Student: How does a nanobody grip a site where small side chains and exposed backbone lie among aromatic rings and charged groups? Our target is a bacterial MGMT family protein: MSWDPVYKLVKQIPRGRVTTYGALAKALRLRGGARTAGRALAATPTGRGIPWHRVVGDRGKLLIPEPYASLQRKLLESEGVKIVEFRVDFAKHGWTPKGAAKKAKRNVGGKKKKTR

The starting nanobody is: QVQLAESGGGLVQAGGSLRLSCAASGRILFIYAMGWFRQAPGKERDFVAGIELLTGKTYYADSVKGRFTITRDNYKNTLYLQMDSLKPEDTAVYYCKGRVVGFMSSEYYDVWGQGTLVTVSS

Folding the sequences together gives this model.
């Protein structure tokens, strides 16, 4: 199974911005949702410039354990991202890939519209 | 889960060279250290060489310093052991080891490959 679509999307996250595992999964329609996006990121090949550090949990929470937690924090801080109590301020630094966002006005009560 | 696969073993004459490879697959992002160990017949498994992946710092057993070189190809997610000036005493099964932290679980564990045989004839 190839995770290349995940890595292509992760490469689009701008420096100084973050997105969530859930937003990636929604944009790519990954079966298993955020957990599946997490598995793809855990398989990230090294040395290819894939900015895995720009992916965080719900409400900006940093989920990666040490020694990688410190690395993620250092990389984000070097990009101007402020981290308080293991959370990124998503209002300030959030980025949502196309296909993960709902339209500004809801026009089909609760059901997903992006597939038709 | 992380899987490690060694290759490059074989028969070589004393004074010769071999390069071992260890390909990592699966949940590889969270491997933070890798190394080579060897086990000669009837002996315990001994450390040969290691590397910390975040710092690049390397370590060698005294018996191989100056003859063996550990390197990592980050693009291929592959660990190498270049073995030069081989001696009959280097004959062993060589194992690749990875030290891994679990995603979201904070559990730390080791993963081993199945081994590759190196035979150095005199």
């Amino acid at each position: 199974m190839s995770w290349d679509p995940v890595y292509k999307l992760v490469k689009q996250i701008p420096r100084g911005r973050v997105t969530t595992y859930g937003a990636l999964a929604k944009a790519l329609r990954l079966r298993g949702g955020a957990r599946t996006a997490g598995r793809a990121l855990a398989a990230t090949p090294t040395g290819r410039g894939i900015p895995w550090h720009r992916v965080v949990g719900d409400r900006g929470k940093l989920l990666i354990p040490e020694p990688y937690a410190s690395l993620q924090r250092k990389l984000l801080e070097s990009e101007g991202v402020k981290i308080v109590e293991f959370r990124v301020d998503f209002a300030k630094h959030g980025w949502t890939p196309k296909g993960a966002a709902k339209k500004a006005k809801r026009n089909v009560g609760g059901k997903k519209k992006k597939t038709r | 889960q992380v899987q490690l696969a060694e290759s490059g073993g074989g028969l070589v004459q004393a004074g010769g060279s071999l390069r071992l490879s260890c390909a990592a697959s699966g949940r590889i992002l969270f491997i933070y250290a890798m190394g080579w160990f060897r086990q000669a017949p009837g002996k315990e498994r001994d450390f040969v060489a290691g590397i910390e992946l975040l710092t690049g710092k390397t370590y060698y057993a005294d018996s191989v310093k100056g003859r063996f070189t550990i390197t990592r190809d980050n693009y291929k997610n592959t660990l190498y052991l270049q073995m030069d000036s081989l001696k009959p005493e280097d004959t062993a099964v060589y194992y690749c080891k990875g030290r891994v932290v679990g995603f979201m679980s904070s559990e730390y564990y080791d993963v081993w490959g199945q081994g590759t045989l190196v035979t150095v004839s005199s």

Tutor: It has to match shape while satisfying the polar groups it covers. Every structure and outcome here is computed, not measured. Numbering is sequential along each chain, and mutations are always the binder's. Each step is compared with the reference, the best design so far.

Student: The start has no reliable pose, so no contacts to name. Any binding benefit from Met104→Pro + Ser106→Val + Tyr109→Glu in CDR3?

Tutor: None, it's a predicted liability. The pose stays uncertain, so contacts offer no explanation.

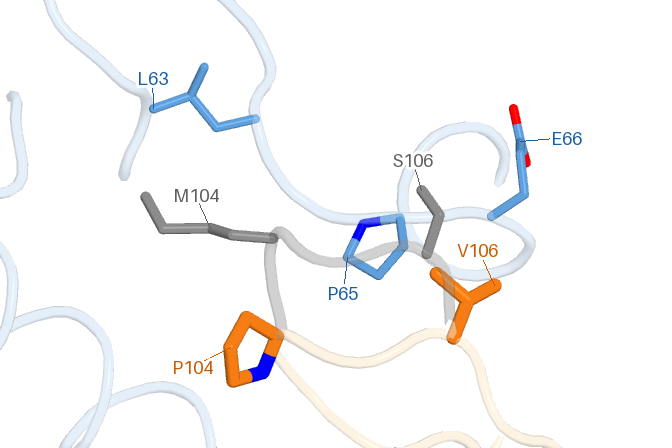
Met104→Pro and Ser106→Val near target Leu63, Pro65 and Glu66, with old side chains gray, new ones orange and target residues blue. These views use one predicted model apiece and draw its polar contacts as dashes; a bond that most other predictions lack is treated as absent in the text.

Student: If the still unplaced binder carried Gly26→His in CDR1, would binding get stronger?

Tutor: Yes, in the prediction, and this becomes the reference. His26 hydrogen-bonds to the backbone of target Ala43 and rests on Pro45, perhaps giving the loop a foothold.

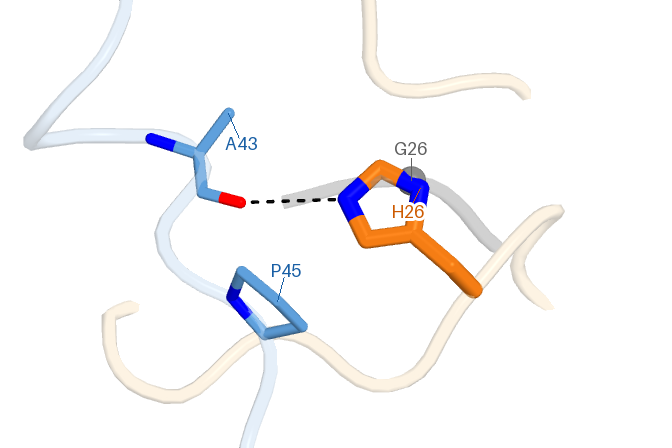
Gly26→His by target Ala43 and Pro45, with the old binder overlaid on the new pose.

Student: Rate Arg27→Glu. This CDR1 arginine hydrogen-bonds with target Thr46, including backbone to backbone.

Tutor: Most likely beneficial, and we keep it. Glu27 packs against Thr46 and retains a hydrogen bond, though not the one between backbones. An acid may suit this lysine- and arginine-rich target.

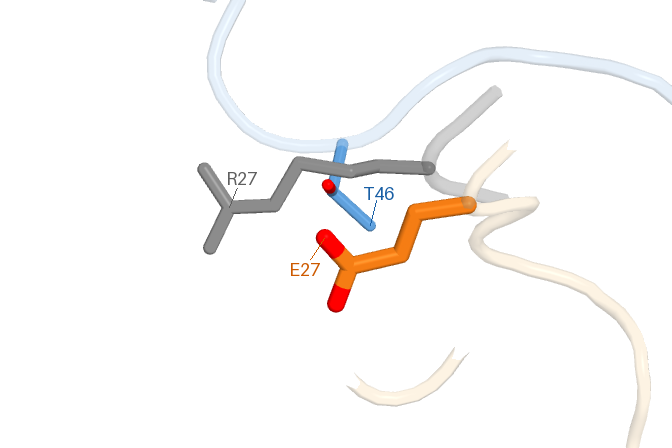
Arg27→Glu beside target Thr46.

Student: CDR1's Tyr32 lies against target Pro67 and Tyr68. Any benefit from Tyr32→Trp?

Tutor: None, it's a modelled liability. Trp32 only grazes them, and binder Ser106 loses its backbone hydrogen bond with target Leu63. The larger ring may fit poorly.

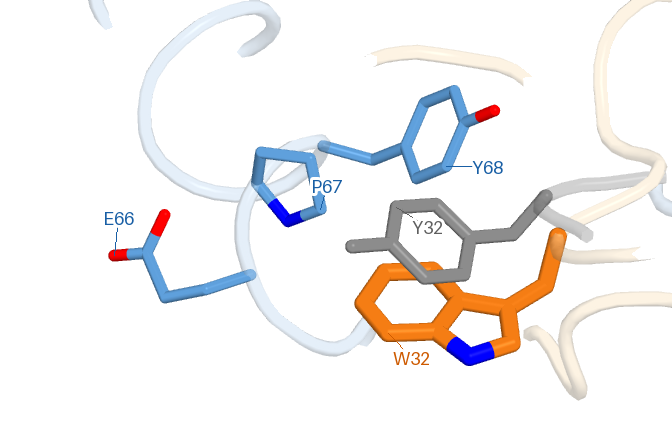
Tyr32→Trp with target Glu66, Pro67 and Tyr68.

Student: Would His26→Gly + Ser105→Ile strengthen binding? His26 holds target Ala43 and Pro45, while CDR3's Ser105 brushes Leu63.

Tutor: Yes, it is predicted to, and both carry forward. Gly26 hardly reaches Ala43 and Ile105 has no stable contact, but the pose shifts. Binder Leu29 gives up target Thr44 and Thr46 contacts, and both it and Ile28 form backbone hydrogen bonds with target Ala42. That pairing may explain the gain, though neither mutation can take sole credit.

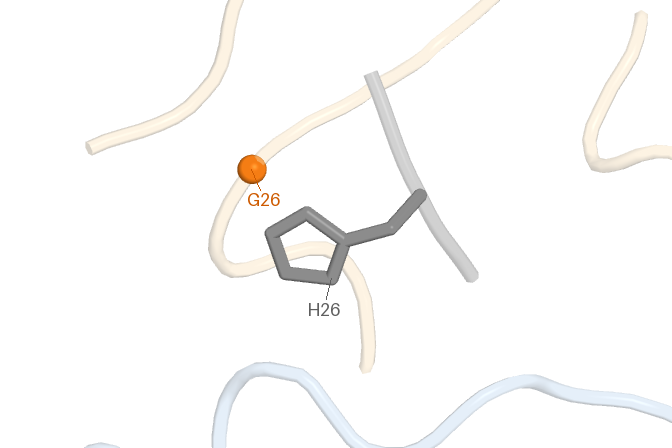
His26→Gly, with the old binder overlaid on the new pose and no target residue near enough to draw.

Student: Rate Leu29→Phe. This CDR1 leucine packs against target Ala42, Thr44 and Trp52, and its backbone bonds to Ala42 and Tyr68.

Tutor: Very harmful, most likely. No reliable pose remains. A rigid ring probably overfills the space that leucine occupies.

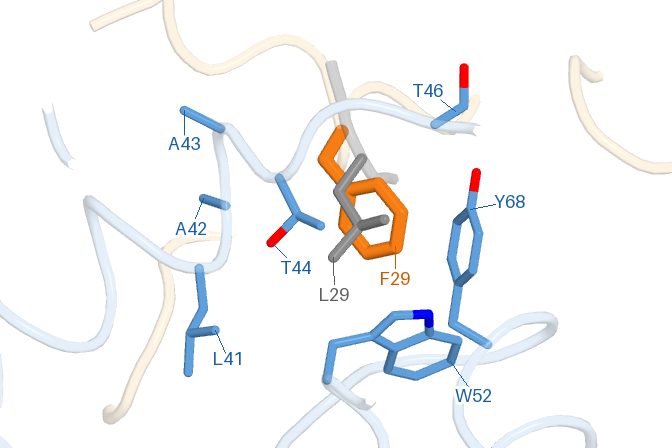
Leu29→Phe among target Ala42, Thr44, Trp52 and Tyr68.

Student: Any benefit from Tyr32→His + Val101→Thr + Tyr108→His? Tyr32 touches target Pro67. In CDR3, Val101 covers Pro65 and Tyr68, and Tyr108 lies on Glu66, bonding to its backbone.

Tutor: None, it's a large predicted liability, with no dependable pose. Together they may strip too much nonpolar surface from this target loop.

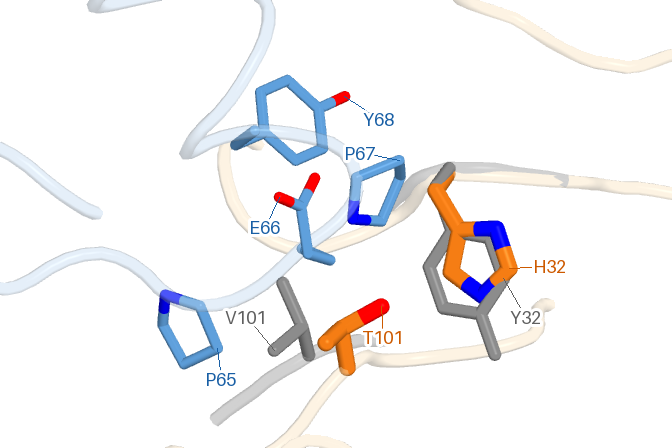
Val101→Thr and Tyr32→His overlaid on the earlier pose, by target Pro65, Glu66, Pro67 and Tyr68.

Student: CDR3's Phe103 contacts target Tyr21, Gly38, Ala42 and Ile64. Would Phe103→Leu strengthen binding?

Tutor: No, predicted binding stays about the same, and the reference stands. Leu103 keeps only Tyr21 and Gly38, suggesting that the ring is dispensable.

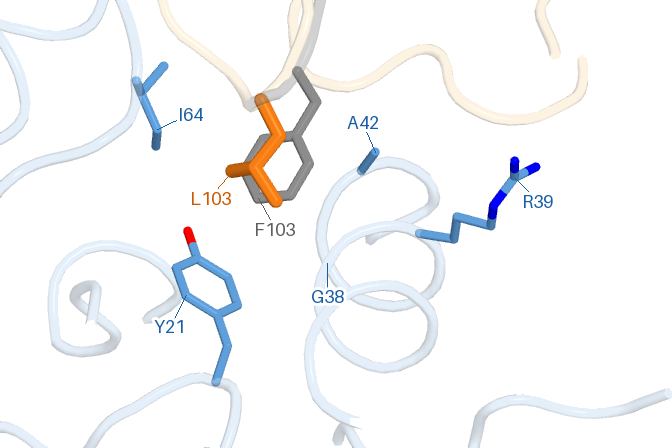
Phe103→Leu near target Tyr21, Gly38, Ala42 and Ile64.

Student: Rate Leu29→Phe + Tyr108→Trp, replacing the residues against target Trp52 and Glu66, respectively.

Tutor: Very harmful, most likely, with no settled pose. Phe29 did that alone, so we learn little about Trp108.

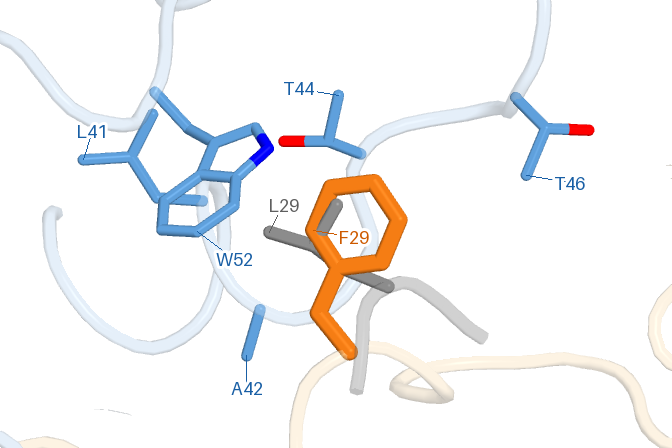
Leu29→Phe beside target Ala42, Thr44 and Trp52.

Student: Any benefit from Ile28→Leu + Phe103→Lys? Ile28 pairs backbones with target Ala42, and Phe103 fills the patch around Tyr21 and Ile64.

Tutor: None, it's a severe computed liability, and the pose becomes unreliable. Burying a charge in that nonpolar patch could be costly, but Leu28 may contribute.

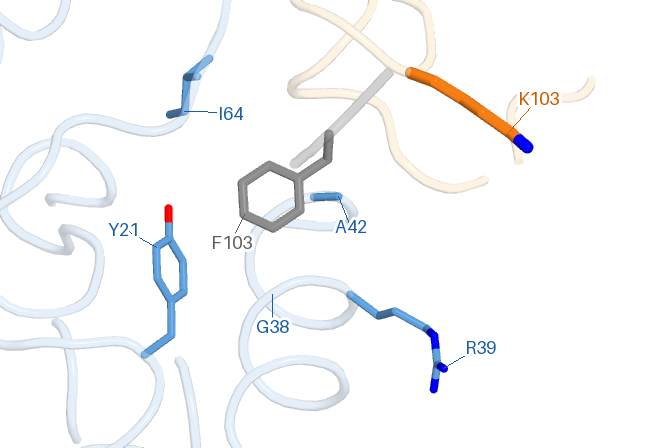
Phe103→Lys overlaid on the earlier pose, near target Tyr21, Arg39 and Ile64.

Student: Would Glu52→Arg + Phe103→Ile strengthen binding? CDR2's Glu52 has no lasting contact, and Phe103 sits in that same patch.

Tutor: Yes, the prediction improves, making this the reference. Arg52 has no lasting contact either. Ile103 meets target Tyr21, Gly38 and Ile64, and binder Met104 gains Tyr21, Ala34 and Arg35, although binder Leu29 leaves target Thr44 and binder Tyr75 leaves target Arg48. A compact side chain may let its neighbor settle, but the two mutations aren't separated.

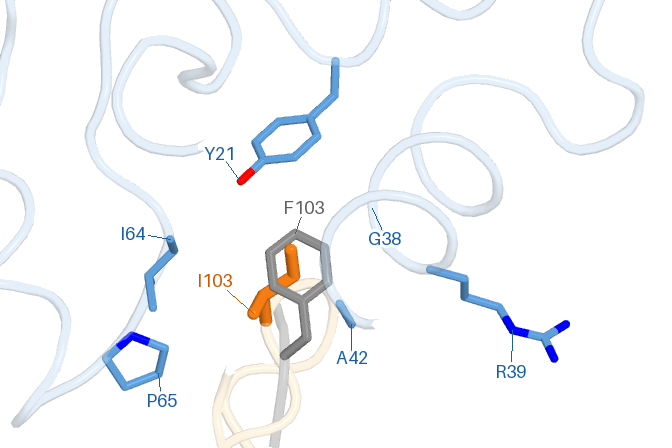
Phe103→Ile among target Tyr21, Gly38, Ala42 and Ile64.

Student: Rate Ile31→Leu + Gly102→Glu + Ile103→Trp. Ile31's backbone in CDR1 bonds to target Tyr68, Gly102 skims Pro65, and Ile103 meets Tyr21, Gly38 and Ile64.

Tutor: Very harmful, most likely. Leu31 keeps the bond, Glu102 finds no steady partner, and Trp103 trades Gly38 for Pro65. Binder Tyr32 and Val101 gain target Tyr68, but Met104 loses target Gly38 and Leu63. Added bulk may be displacing CDR3.

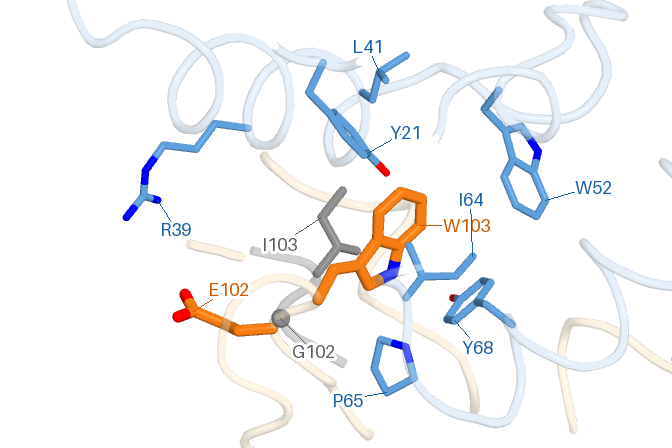
Ile103→Trp and Gly102→Glu near target Tyr21, Ile64, Pro65 and Tyr68.

Student: Any benefit from Leu29→Ala + Ile103→Asn + Tyr108→Leu? Their target partners include Trp52, Tyr21 and Glu66, respectively.

Tutor: None, it's a major predicted liability, leaving no trustworthy pose. Shrinking one nonpolar anchor, making another polar and removing a hydroxyl probably add up.

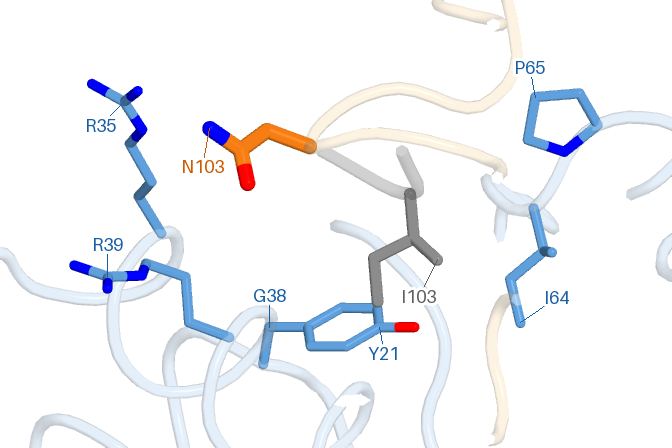
Ile103→Asn overlaid on the earlier pose, near target Tyr21, Gly38 and Ile64.

Student: Would Tyr32→Gln + Ala33→Ile + Leu53→Trp strengthen binding? Tyr32 touches target Pro67, while CDR1's Ala33 and CDR2's Leu53 make no stable contact.

Tutor: Yes, it is expected to, and all three enter the reference. Gln32 just reaches target Glu66, Trp53 grazes Tyr68, and Ile33 stays out of contact. Binder Leu29 regains target Thr44 but loses its Tyr68 bond, Ile103 gains target Ala42, and Phe30 and Met104 shed some packing. The effect may be indirect, since the contacts don't clearly explain it.

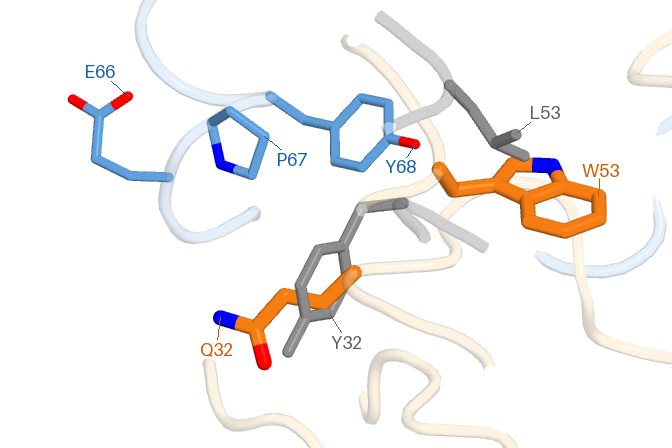
Tyr32→Gln and Leu53→Trp by target Glu66, Pro67 and Tyr68.

Student: Rate Glu27→Arg + Leu29→Phe + Ile103→Leu. Glu27 now forms a salt bridge with target Arg39, Leu29 lies against Trp52, and Ile103 nestles between Tyr21, Leu41 and Ile64.

Tutor: Very harmful, most likely, with no credible pose. Charge reversal and crowding are both plausible causes, so Leu103 can't be judged.

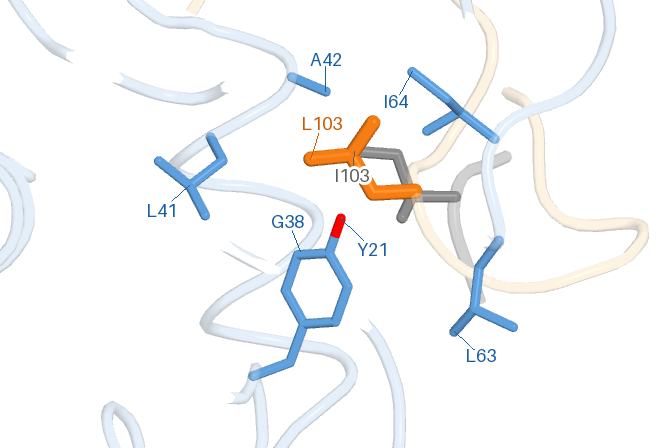
Ile103→Leu among target Tyr21, Leu41, Leu63 and Ile64.

Student: Any benefit from Glu27→Arg alone, at the residue touching target Arg39 and Ala42?

Tutor: None, it's a large modelled liability, and the pose loses all certainty. Repulsion from Arg39 probably replaces the salt bridge.

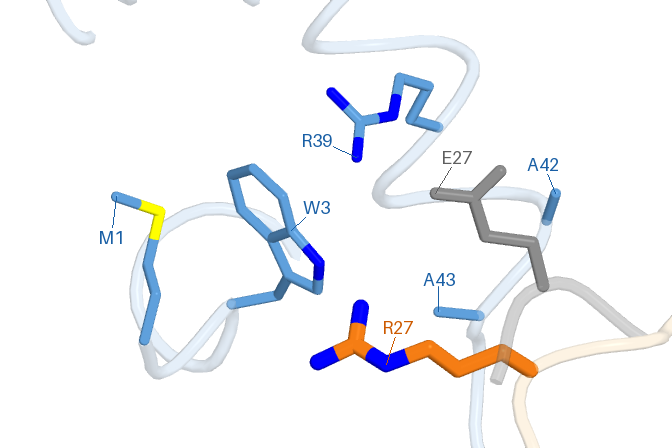
Glu27→Arg overlaid on the earlier pose, near target Arg39, Ala42 and Ala43.

Student: Would Leu29→Phe alone strengthen this reference, where leucine contacts target Ala42, Thr44 and Trp52?

Tutor: No, predicted binding weakens sharply, again without a reliable pose. The space still seems too tight for the ring.

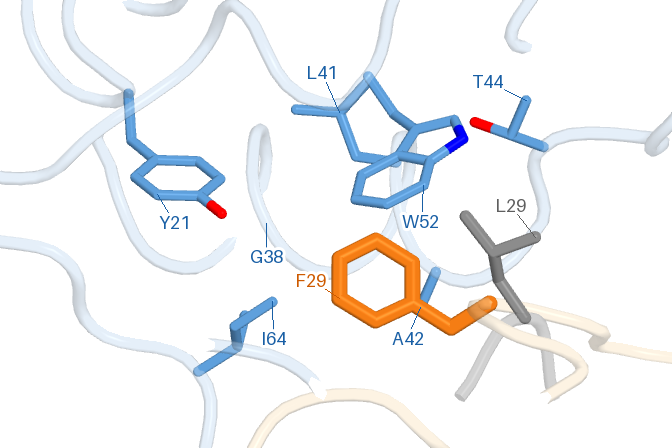
Leu29→Phe among target Leu41, Ala42, Thr44 and Trp52.

Student: Which design comes out best?

Tutor: The one completed by Tyr32→Gln + Ala33→Ile + Leu53→Trp. It also carries Arg27→Glu + Glu52→Arg + Phe103→Ile + Ser105→Ile, and is predicted to bind far better than the start, with a confident interface: QVQLAESGGGLVQAGGSLRLSCAASGEILFIQIMGWFRQAPGKERDFVAGIRWLTGKTYYADSVKGRFTITRDNYKNTLYLQMDSLKPEDTAVYYCKGRVVGIMISEYYDVWGQGTLVTVSS

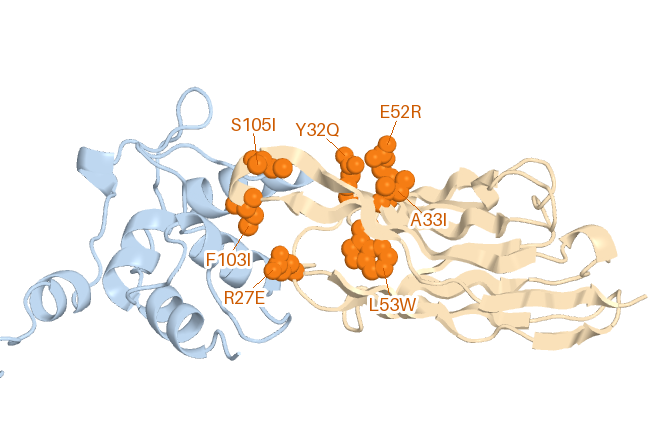
The final complex, with the target pale blue, the binder pale orange and side chains that differ from the start as orange spheres.

Student: So what does this target want from a binder?

Tutor: In CDR1, the predictions favor an acid at 27 facing target Arg39, leucine at 29 against Trp52, and backbone pairing of 28 and 29 with Ala42. Binder Phe30, Ile31 and CDR2's Leu54 engage target Tyr68.

In CDR3, they favor a medium-sized nonpolar residue at 103 between target Tyr21 and Ile64, with Met104 alongside. Binder Val101 covers target Pro65, while Ser106 and Tyr108 hydrogen-bond to the backbone of target Leu63 and Glu66.

They disfavor arginine at 27, phenylalanine at 29 and, less strongly, tryptophan at 32. Charged, polar or very large residues at 103 also look unfavorable, though they appear only alongside other mutations.